The target is the NUDIX-family ADP-ribose pyrophosphatase YjhB from Actinomycetes.

Target sequence: MPSTFPISVKGVVLAPAERVLLLRNDRAEWELPGGRIEIGETPEECVAREILEETGWRVRTGPILDSWMYWIAAAGKHVFVVTYGCYPESDVEPVVSHEHEEIGLFSPSETDGLNLPDGYRRSIATWLSAGRGGSGGPPAPAPERCGCRPDR

Starting minibinder sequence: GDFDFGFGFGLDFQIEAFGPFVAEFGTEEEKKEYKRLYEAYKADPNSKEARKNLADFNIAFSFNYIDSQGLKFSPELKAHIARNIRKQYLNQ

A model of the two together, with the target as the first chain:
């Protein structure tokens, strides 16, 4: 079996009230949606395609948020991760069920209790901060963040 | 056991994981150079110069591999990757 340089491209997508779209994998870890780049596509095309396939949510890929190398030799675990901010392109949110273990929407405070790797936590924080800072970030959200105060 | 929680995935582990990739896909010159840099690191794992040289090699090799696979990484993404590899190798 050929050894390859695994690259995973992930996206941060925010629903109203700054809820983050996360997927639960078969190791009971929460992760950002995304996957492997296919031949002939850019990383930006890959993350949008994977999010659509995994959740049914159409998104447009925005800026690079983070990247890190994490090598677990030949074990097939996380190897190299790139994360992007993403903008929803439809009013229809993904089908989310709190009874369904595979997909969830979580407010920032709800993520504190999740088994969620630090790299993904940094990416979420970066995208939230970009939206609150205005320029170059997510579209201005309509709802208040956690019911505290409007940022817009 | 516990998947080495107390030791995590430090620099030594990442360097060890990168070696087989070089061995399989590197040119004879790249494999020889990696071996030299790896031995310098093993001789003094706290050497910032040895760590920097391995980081620089990893970056160049990985980008050559990405390009050889036809993956279209933007210059901005490559700069992000390079910065983060250096940070990890130098404990930044």
């Amino acid at each position: 079996m050929p050894s390859t340089f695994p690259i995973s491209v992930k996206g941060v997508v925010l629903a109203p009230a700054e809820r983050v779209l996360l997927l639960r994998n078969d190791r009971a870890e929460w992760e950002l949606p995304g996957g492997r780049i296919e031949i002939g596509e850019t990383p930006e095309e890959c993350v949008a395609r994977e999010i659509l396939e995994e959740t049914g949510w159409r998104v447009r890929t925005g800026p690079i948020l983070d990247s890190w190398m994490y090598w677990i030799a030949a074990a097939g675990k996380h190897v190299f991760v790139v994360t992007y901010g993403c903008y929803p392109e439809s009013d229809v949110e993904p089908v989310v069920s709190h009874e369904h273990e595979e997909i969830g929407l979580f407010s920032p405070s709800e993520t504190d209790g999740l088994n969620l790797p630090d790299g993904y936590r940094r990416s979420i924080a970066t995208w939230l901060s970009a939206g609150r800072g205005g320029s170059g970030g997510p579209p201005a959200p309509a709802p208040e963040r956690c019911g505290c105060r409007p940022d817009r | 056991g516990d998947f080495d929680f107390g030791f995590g995935f430090g620099l030594d582990f990442q360097i060890e994981a990168f070696g087989p990739f070089v061995a399989e896909f590197g040119t004879e010159e790249e494999k020889k150079e990696y071996k030299r840099l790896y031995e310098a690191y093993k001789a003094d794992p706290n050497s910032k110069e040895a760590r920097k040289n391995l980081a620089d090699f990893n970056i160049a090799f990985s980008f050559n591999y990405i390009d050889s696979q036809g993956l279209k990484f933007s210059p901005e993404l490559k700069a992000h990757i390079a910065r983060n590899i250096r940070k990890q190798y130098l404990n930044q």

Nothing here is measured in a laboratory: every structure and every effect is a computed prediction.

## Design 1: A17N and Q88K

Together, A17N and Q88K are expected to strengthen the starting complex. In helix 1, binder residue 17 trades packing against target W71 for a backbone hydrogen bond to target H78. Residue 88, in helix 4, makes no lasting contact in either form. The binder also shifts, moving its F13 from target W71 to M69. Neither swap can take sole credit, and this design becomes the incumbent, the best so far.

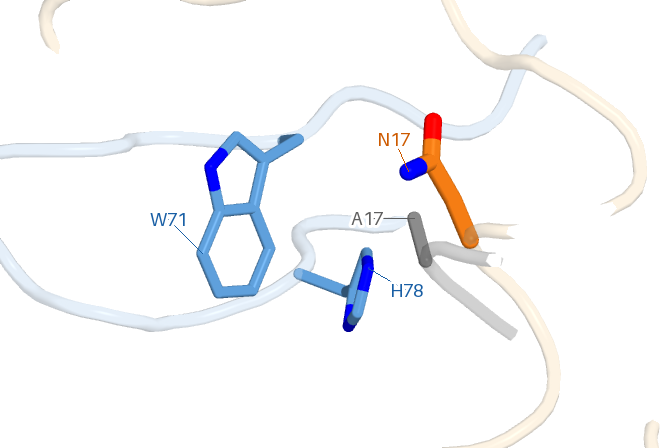
A17N near target W71 and H78, with the old binder overlaid on the new pose (old side chain gray, new orange, target residues blue). Only one of the repeated predictions is pictured each time, with dashes for its possible hydrogen bonds; only those that persist from model to model count as bonds in the text.

## Design 2: S62L

If the binder takes on S62L, its predicted engagement with the target is enhanced. The helix 3 serine has no stable partner, whereas leucine lies against target F80 in an adjusted pose. Covering an aromatic ring with a nonpolar side chain plausibly supplies the gain. The swap is kept.

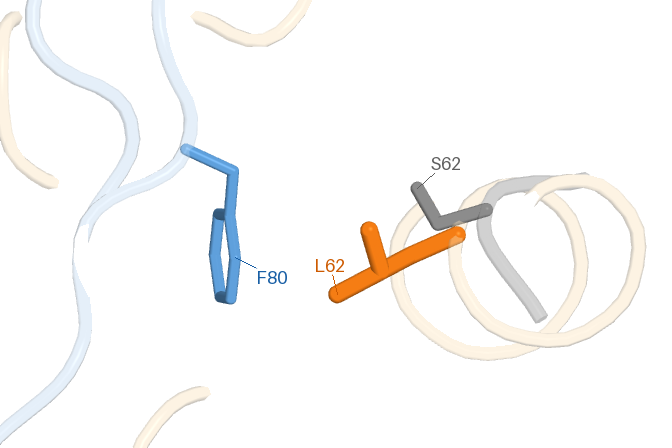
S62L beside target F80.

## Design 3: N17A

Should the binder carry N17A, its affinity is expected to rise. Asparagine only grazes target M69, while the restored alanine packs against it and binder Q14 gains a hydrogen bond to the M69 backbone. A small side chain may let helix 1 sit closer in this setting. The incumbent now carries S62L and Q88K.

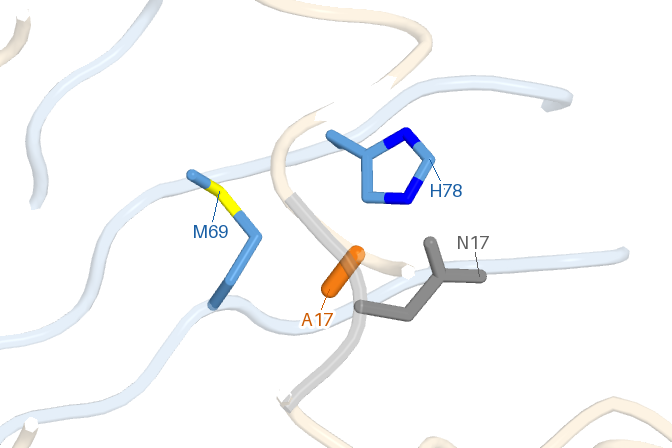
N17A with target M69 and H78.

## Design 4: I66Y and I81Q

With I66Y and I81Q, modelled engagement is greatly reduced relative to the incumbent. In helix 3, tyrosine keeps the contact with target I7 and adds F5. In helix 4, glutamine replaces isoleucine against target F80. The binder moves, and its A17 leaves target M69. Extra bulk at 66 or a polar amide on a nonpolar surface could be responsible. Both swaps are dropped.

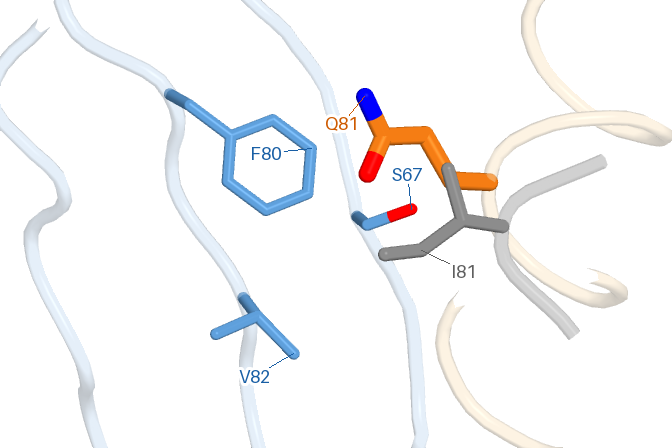
I81Q with target S67, F80 and V82.

## Design 5: E24V and L62I

By the model's reckoning, the variant with E24V and L62I binds more weakly than the incumbent. Valine gives up the helix 1 glutamate's light contact with target P2 and S3. Isoleucine still meets target F80, though its branching may fit less well than leucine's. The effects cannot be separated, and neither swap is kept.

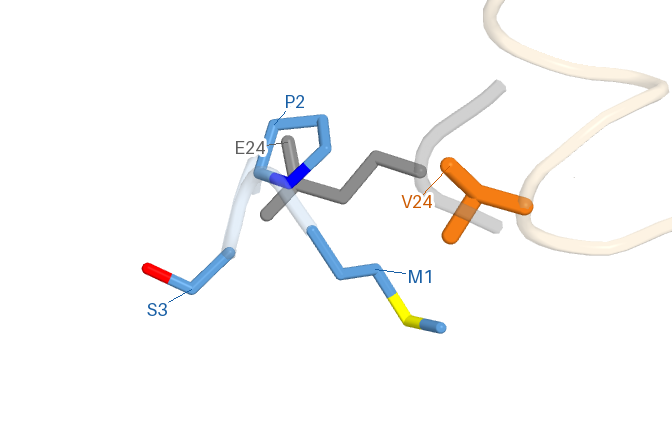
E24V near target M1, P2 and S3.

## Design 6: L62E

The L62E swap is predicted to hurt binding severely. Glutamate still reaches target F80 and adds M69, but placing a charge between these nonpolar side chains probably costs it favorable hydration. Binder Q14 also loses its hydrogen bond to target M69, and binder A17 its packing there. Leucine stays.

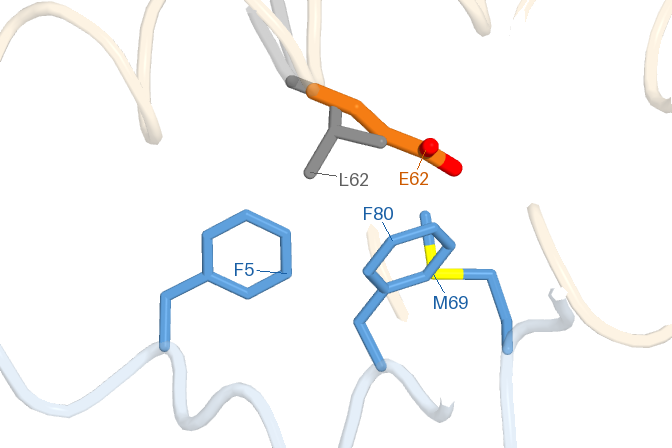
L62E with target F5, M69 and F80.

## Design 7: I66V and L71P

The I66V and L71P pair is expected to weaken the complex greatly. The shorter valine retains little of isoleucine's contact with target I7. Proline, like leucine, meets target I37, but may constrain the loop between binder helices 3 and 4. Either could underlie the loss and the accompanying shift in pose. The incumbent stands.

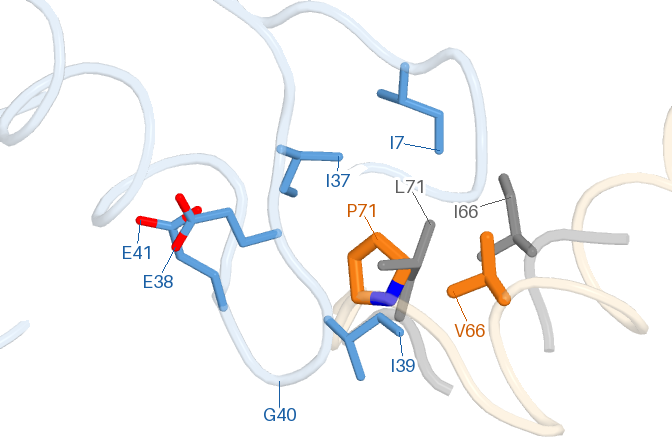
I66V and L71P with target I7 and I37 through E41.

## Design 8: F9S and L77Y

If the binder takes on F9S and L77Y, its predicted engagement is badly impaired. Loop residue 9 loses a faint contact with target W71. In helix 4, tyrosine keeps leucine's contact with target I64 but leaves P43, reaching E44 and Y84 and hydrogen bonding to the G62 backbone. The ring may be too large for leucine's site, though F9S could contribute. Neither is retained.

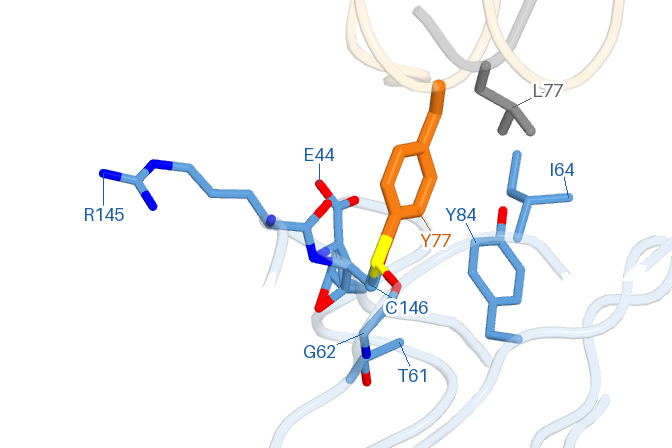
L77Y with target E44, G62, I64 and Y84.

## Design 9: K72A and F73D

Should the binder carry K72A and F73D, its affinity is expected to fall steeply. In this loop, alanine exchanges lysine's contact with target G40 for packing and a backbone hydrogen bond with E41. Aspartate loses phenylalanine's packing against target P43. The binder shifts, and its I66 leaves target I7. Lost nonpolar contact is a plausible cause, but neither swap is isolated. Both are discarded.

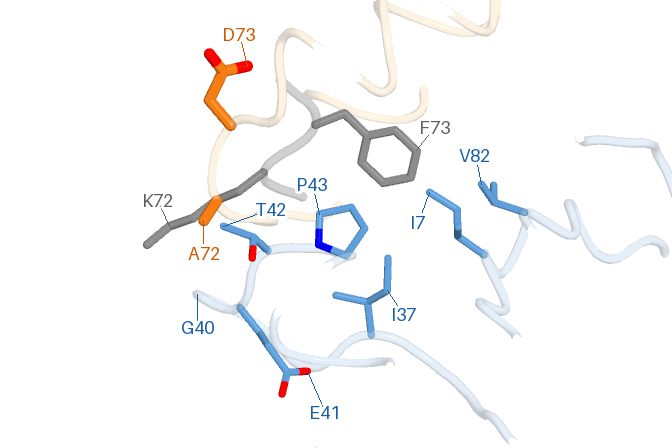
K72A and F73D near target G40, E41, T42 and P43.

## Design 10: F18M and K72T

With F18M and K72T, computed engagement drops below the incumbent's. In helix 1, methionine only brushes target M69, where phenylalanine packs. Threonine skims target T42 and P43, whereas lysine lies along G40 and T42. Loosening at either site may explain the decline, and the incumbent remains.

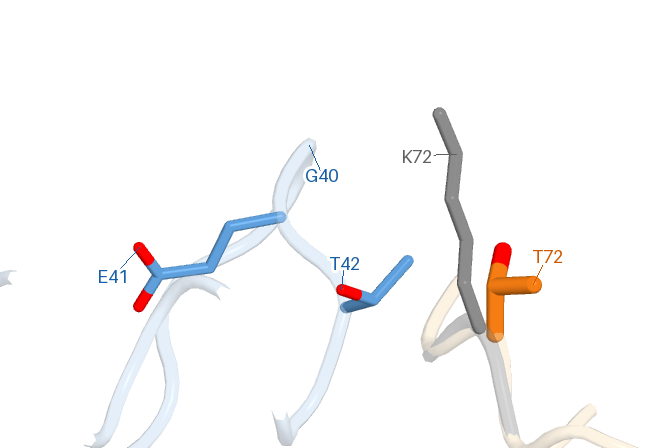
K72T with target G40, E41 and T42.

## Design 11: I81V

By the model's reckoning, the I81V variant binds about as well as the incumbent. Both side chains rest on target F80, suggesting that isoleucine's extra carbon is dispensable. With no clear gain, isoleucine stays.

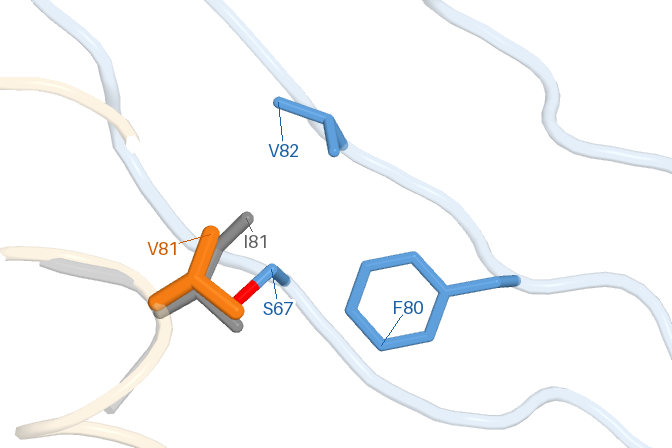
I81V with target S67, F80 and V82.

## Design 12: Q14M

The Q14M swap is predicted to be roughly neutral for binding. Methionine forfeits the helix 1 glutamine's packing against target M69 and its hydrogen bond to that residue's backbone, so these contacts appear inessential. The swap is not carried forward.

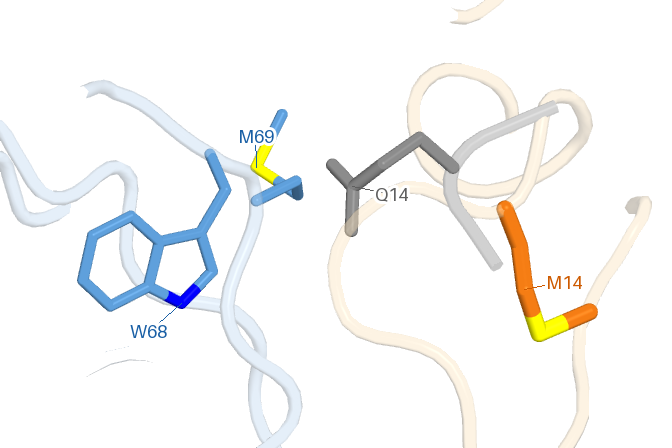
Q14M near target W68 and M69.

## Design 13: F3Y and P20S

Combining F3Y and P20S is expected to strengthen the complex. Binder loop residue 3 has no persistent target contact either way, and serine touches target H78 more lightly than proline does. However, binder A17 gains packing against H78, and binder N84 a hydrogen bond to the target S67 backbone. Removing proline may relax helix 1, although a contribution from F3Y cannot be excluded. Both join the incumbent.

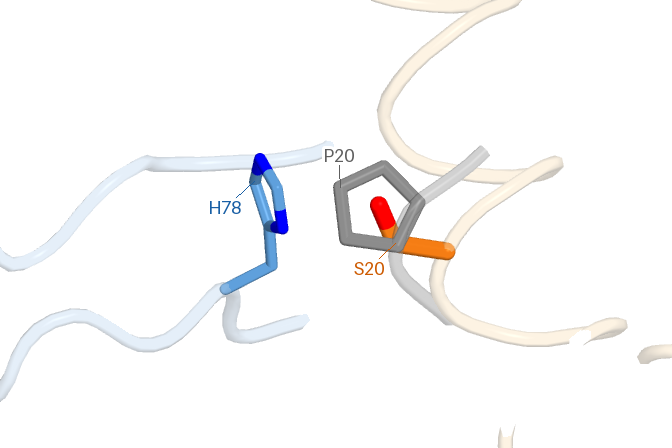
P20S beside target H78.

## Design 14: Q69Y and N84S

If the binder takes on Q69Y and N84S, its modelled engagement is impaired. In helix 3, residue 69 exchanges glancing contacts with target T4 and I39 for packing against P2. In helix 4, serine keeps the hydrogen bond to the target S67 backbone but loses asparagine's bonds to the D66 and S67 side chains. That thinner network may matter, as may the tyrosine. Both swaps are set aside.

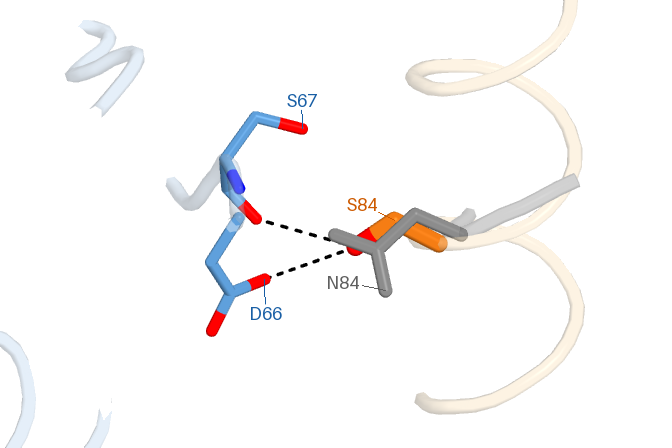
N84S with target D66 and S67.

## Design 15: Q14N

Should the binder carry Q14N, its predicted affinity falls sharply. The shorter amide loses both contacts with target M69, but so does the tolerated Q14M. Here the binder also shifts, and its K88 loses a salt bridge to target D66 and a hydrogen bond to the S67 backbone. This wider disturbance is the likelier cause, though the contacts do not explain why asparagine provokes it. Glutamine is retained.

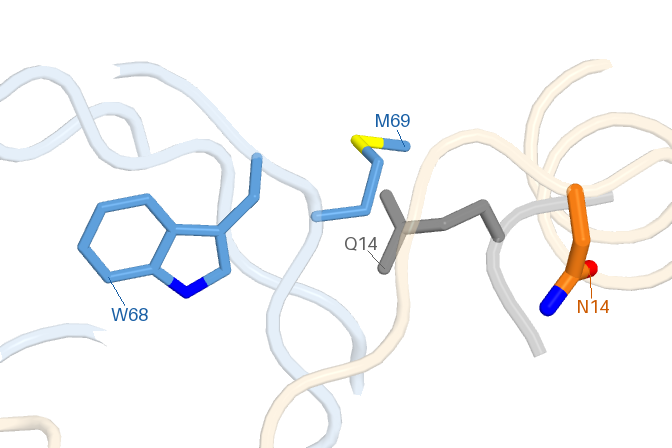
Q14N near target W68 and M69.

## Design 16: Y65V

With Y65V, predicted engagement is reduced relative to the incumbent. The helix 3 tyrosine packs against target F5 and I7 and hydrogen bonds to the F5 backbone. Valine keeps only the F5 packing, presumably lacking the reach and hydroxyl for the rest. Binder K88 also loses its salt bridge to target D66. Tyrosine stays.

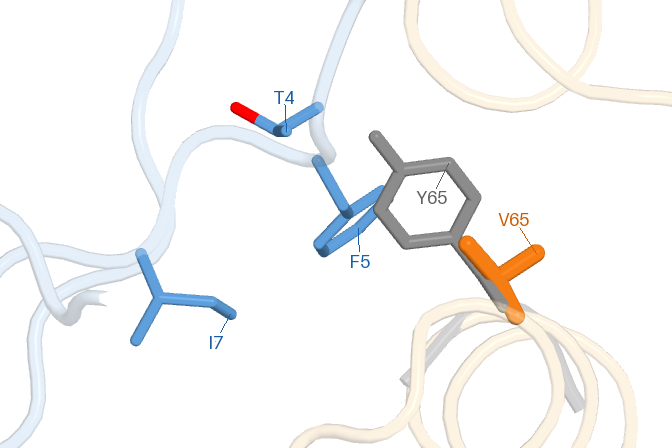
Y65V with target T4, F5 and I7.

## The best design

Design 13 is the best overall, carrying F3Y, P20S, S62L and Q88K. It is predicted to bind far better than the start, and its interface is modelled with confidence.

Final sequence: GDYDFGFGFGLDFQIEAFGSFVAEFGTEEEKKEYKRLYEAYKADPNSKEARKNLADFNIAFLFNYIDSQGLKFSPELKAHIARNIRKKYLNQ

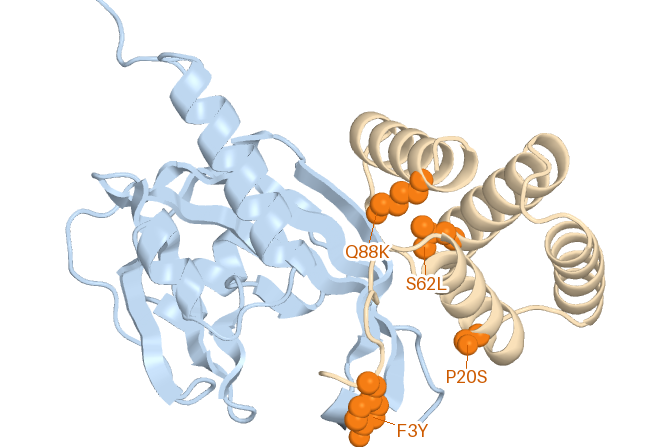
The final complex, with the target pale blue, the binder pale orange and side chains that differ from the start as orange spheres.

The predictions favor a broad nonpolar contact surface. Binder L62 and I81 cover target F80, with valine tolerated at 81. Binder Y65 and I66 meet target I7, and the tyrosine also engages F5. Binder L71, F73 and L77 span target I37, P43 and I64, with binder K72 along the adjoining target loop. In helix 1, a small A17 and aromatic F13, F18 and F21 gather around target M69.

Polar contacts complement this packing, with binder N84 and K88 engaging target D66 and S67. At binder position 14, glutamine or methionine serves.

Single swaps argue against glutamate or serine at 62, asparagine at 14 or 17, and valine at 65. Paired swaps suggest, less firmly, avoiding proline at 20 or 71, polar groups at 73 or 81, a resized residue 66, extra bulk at 77, and shorter side chains at 72 or 84.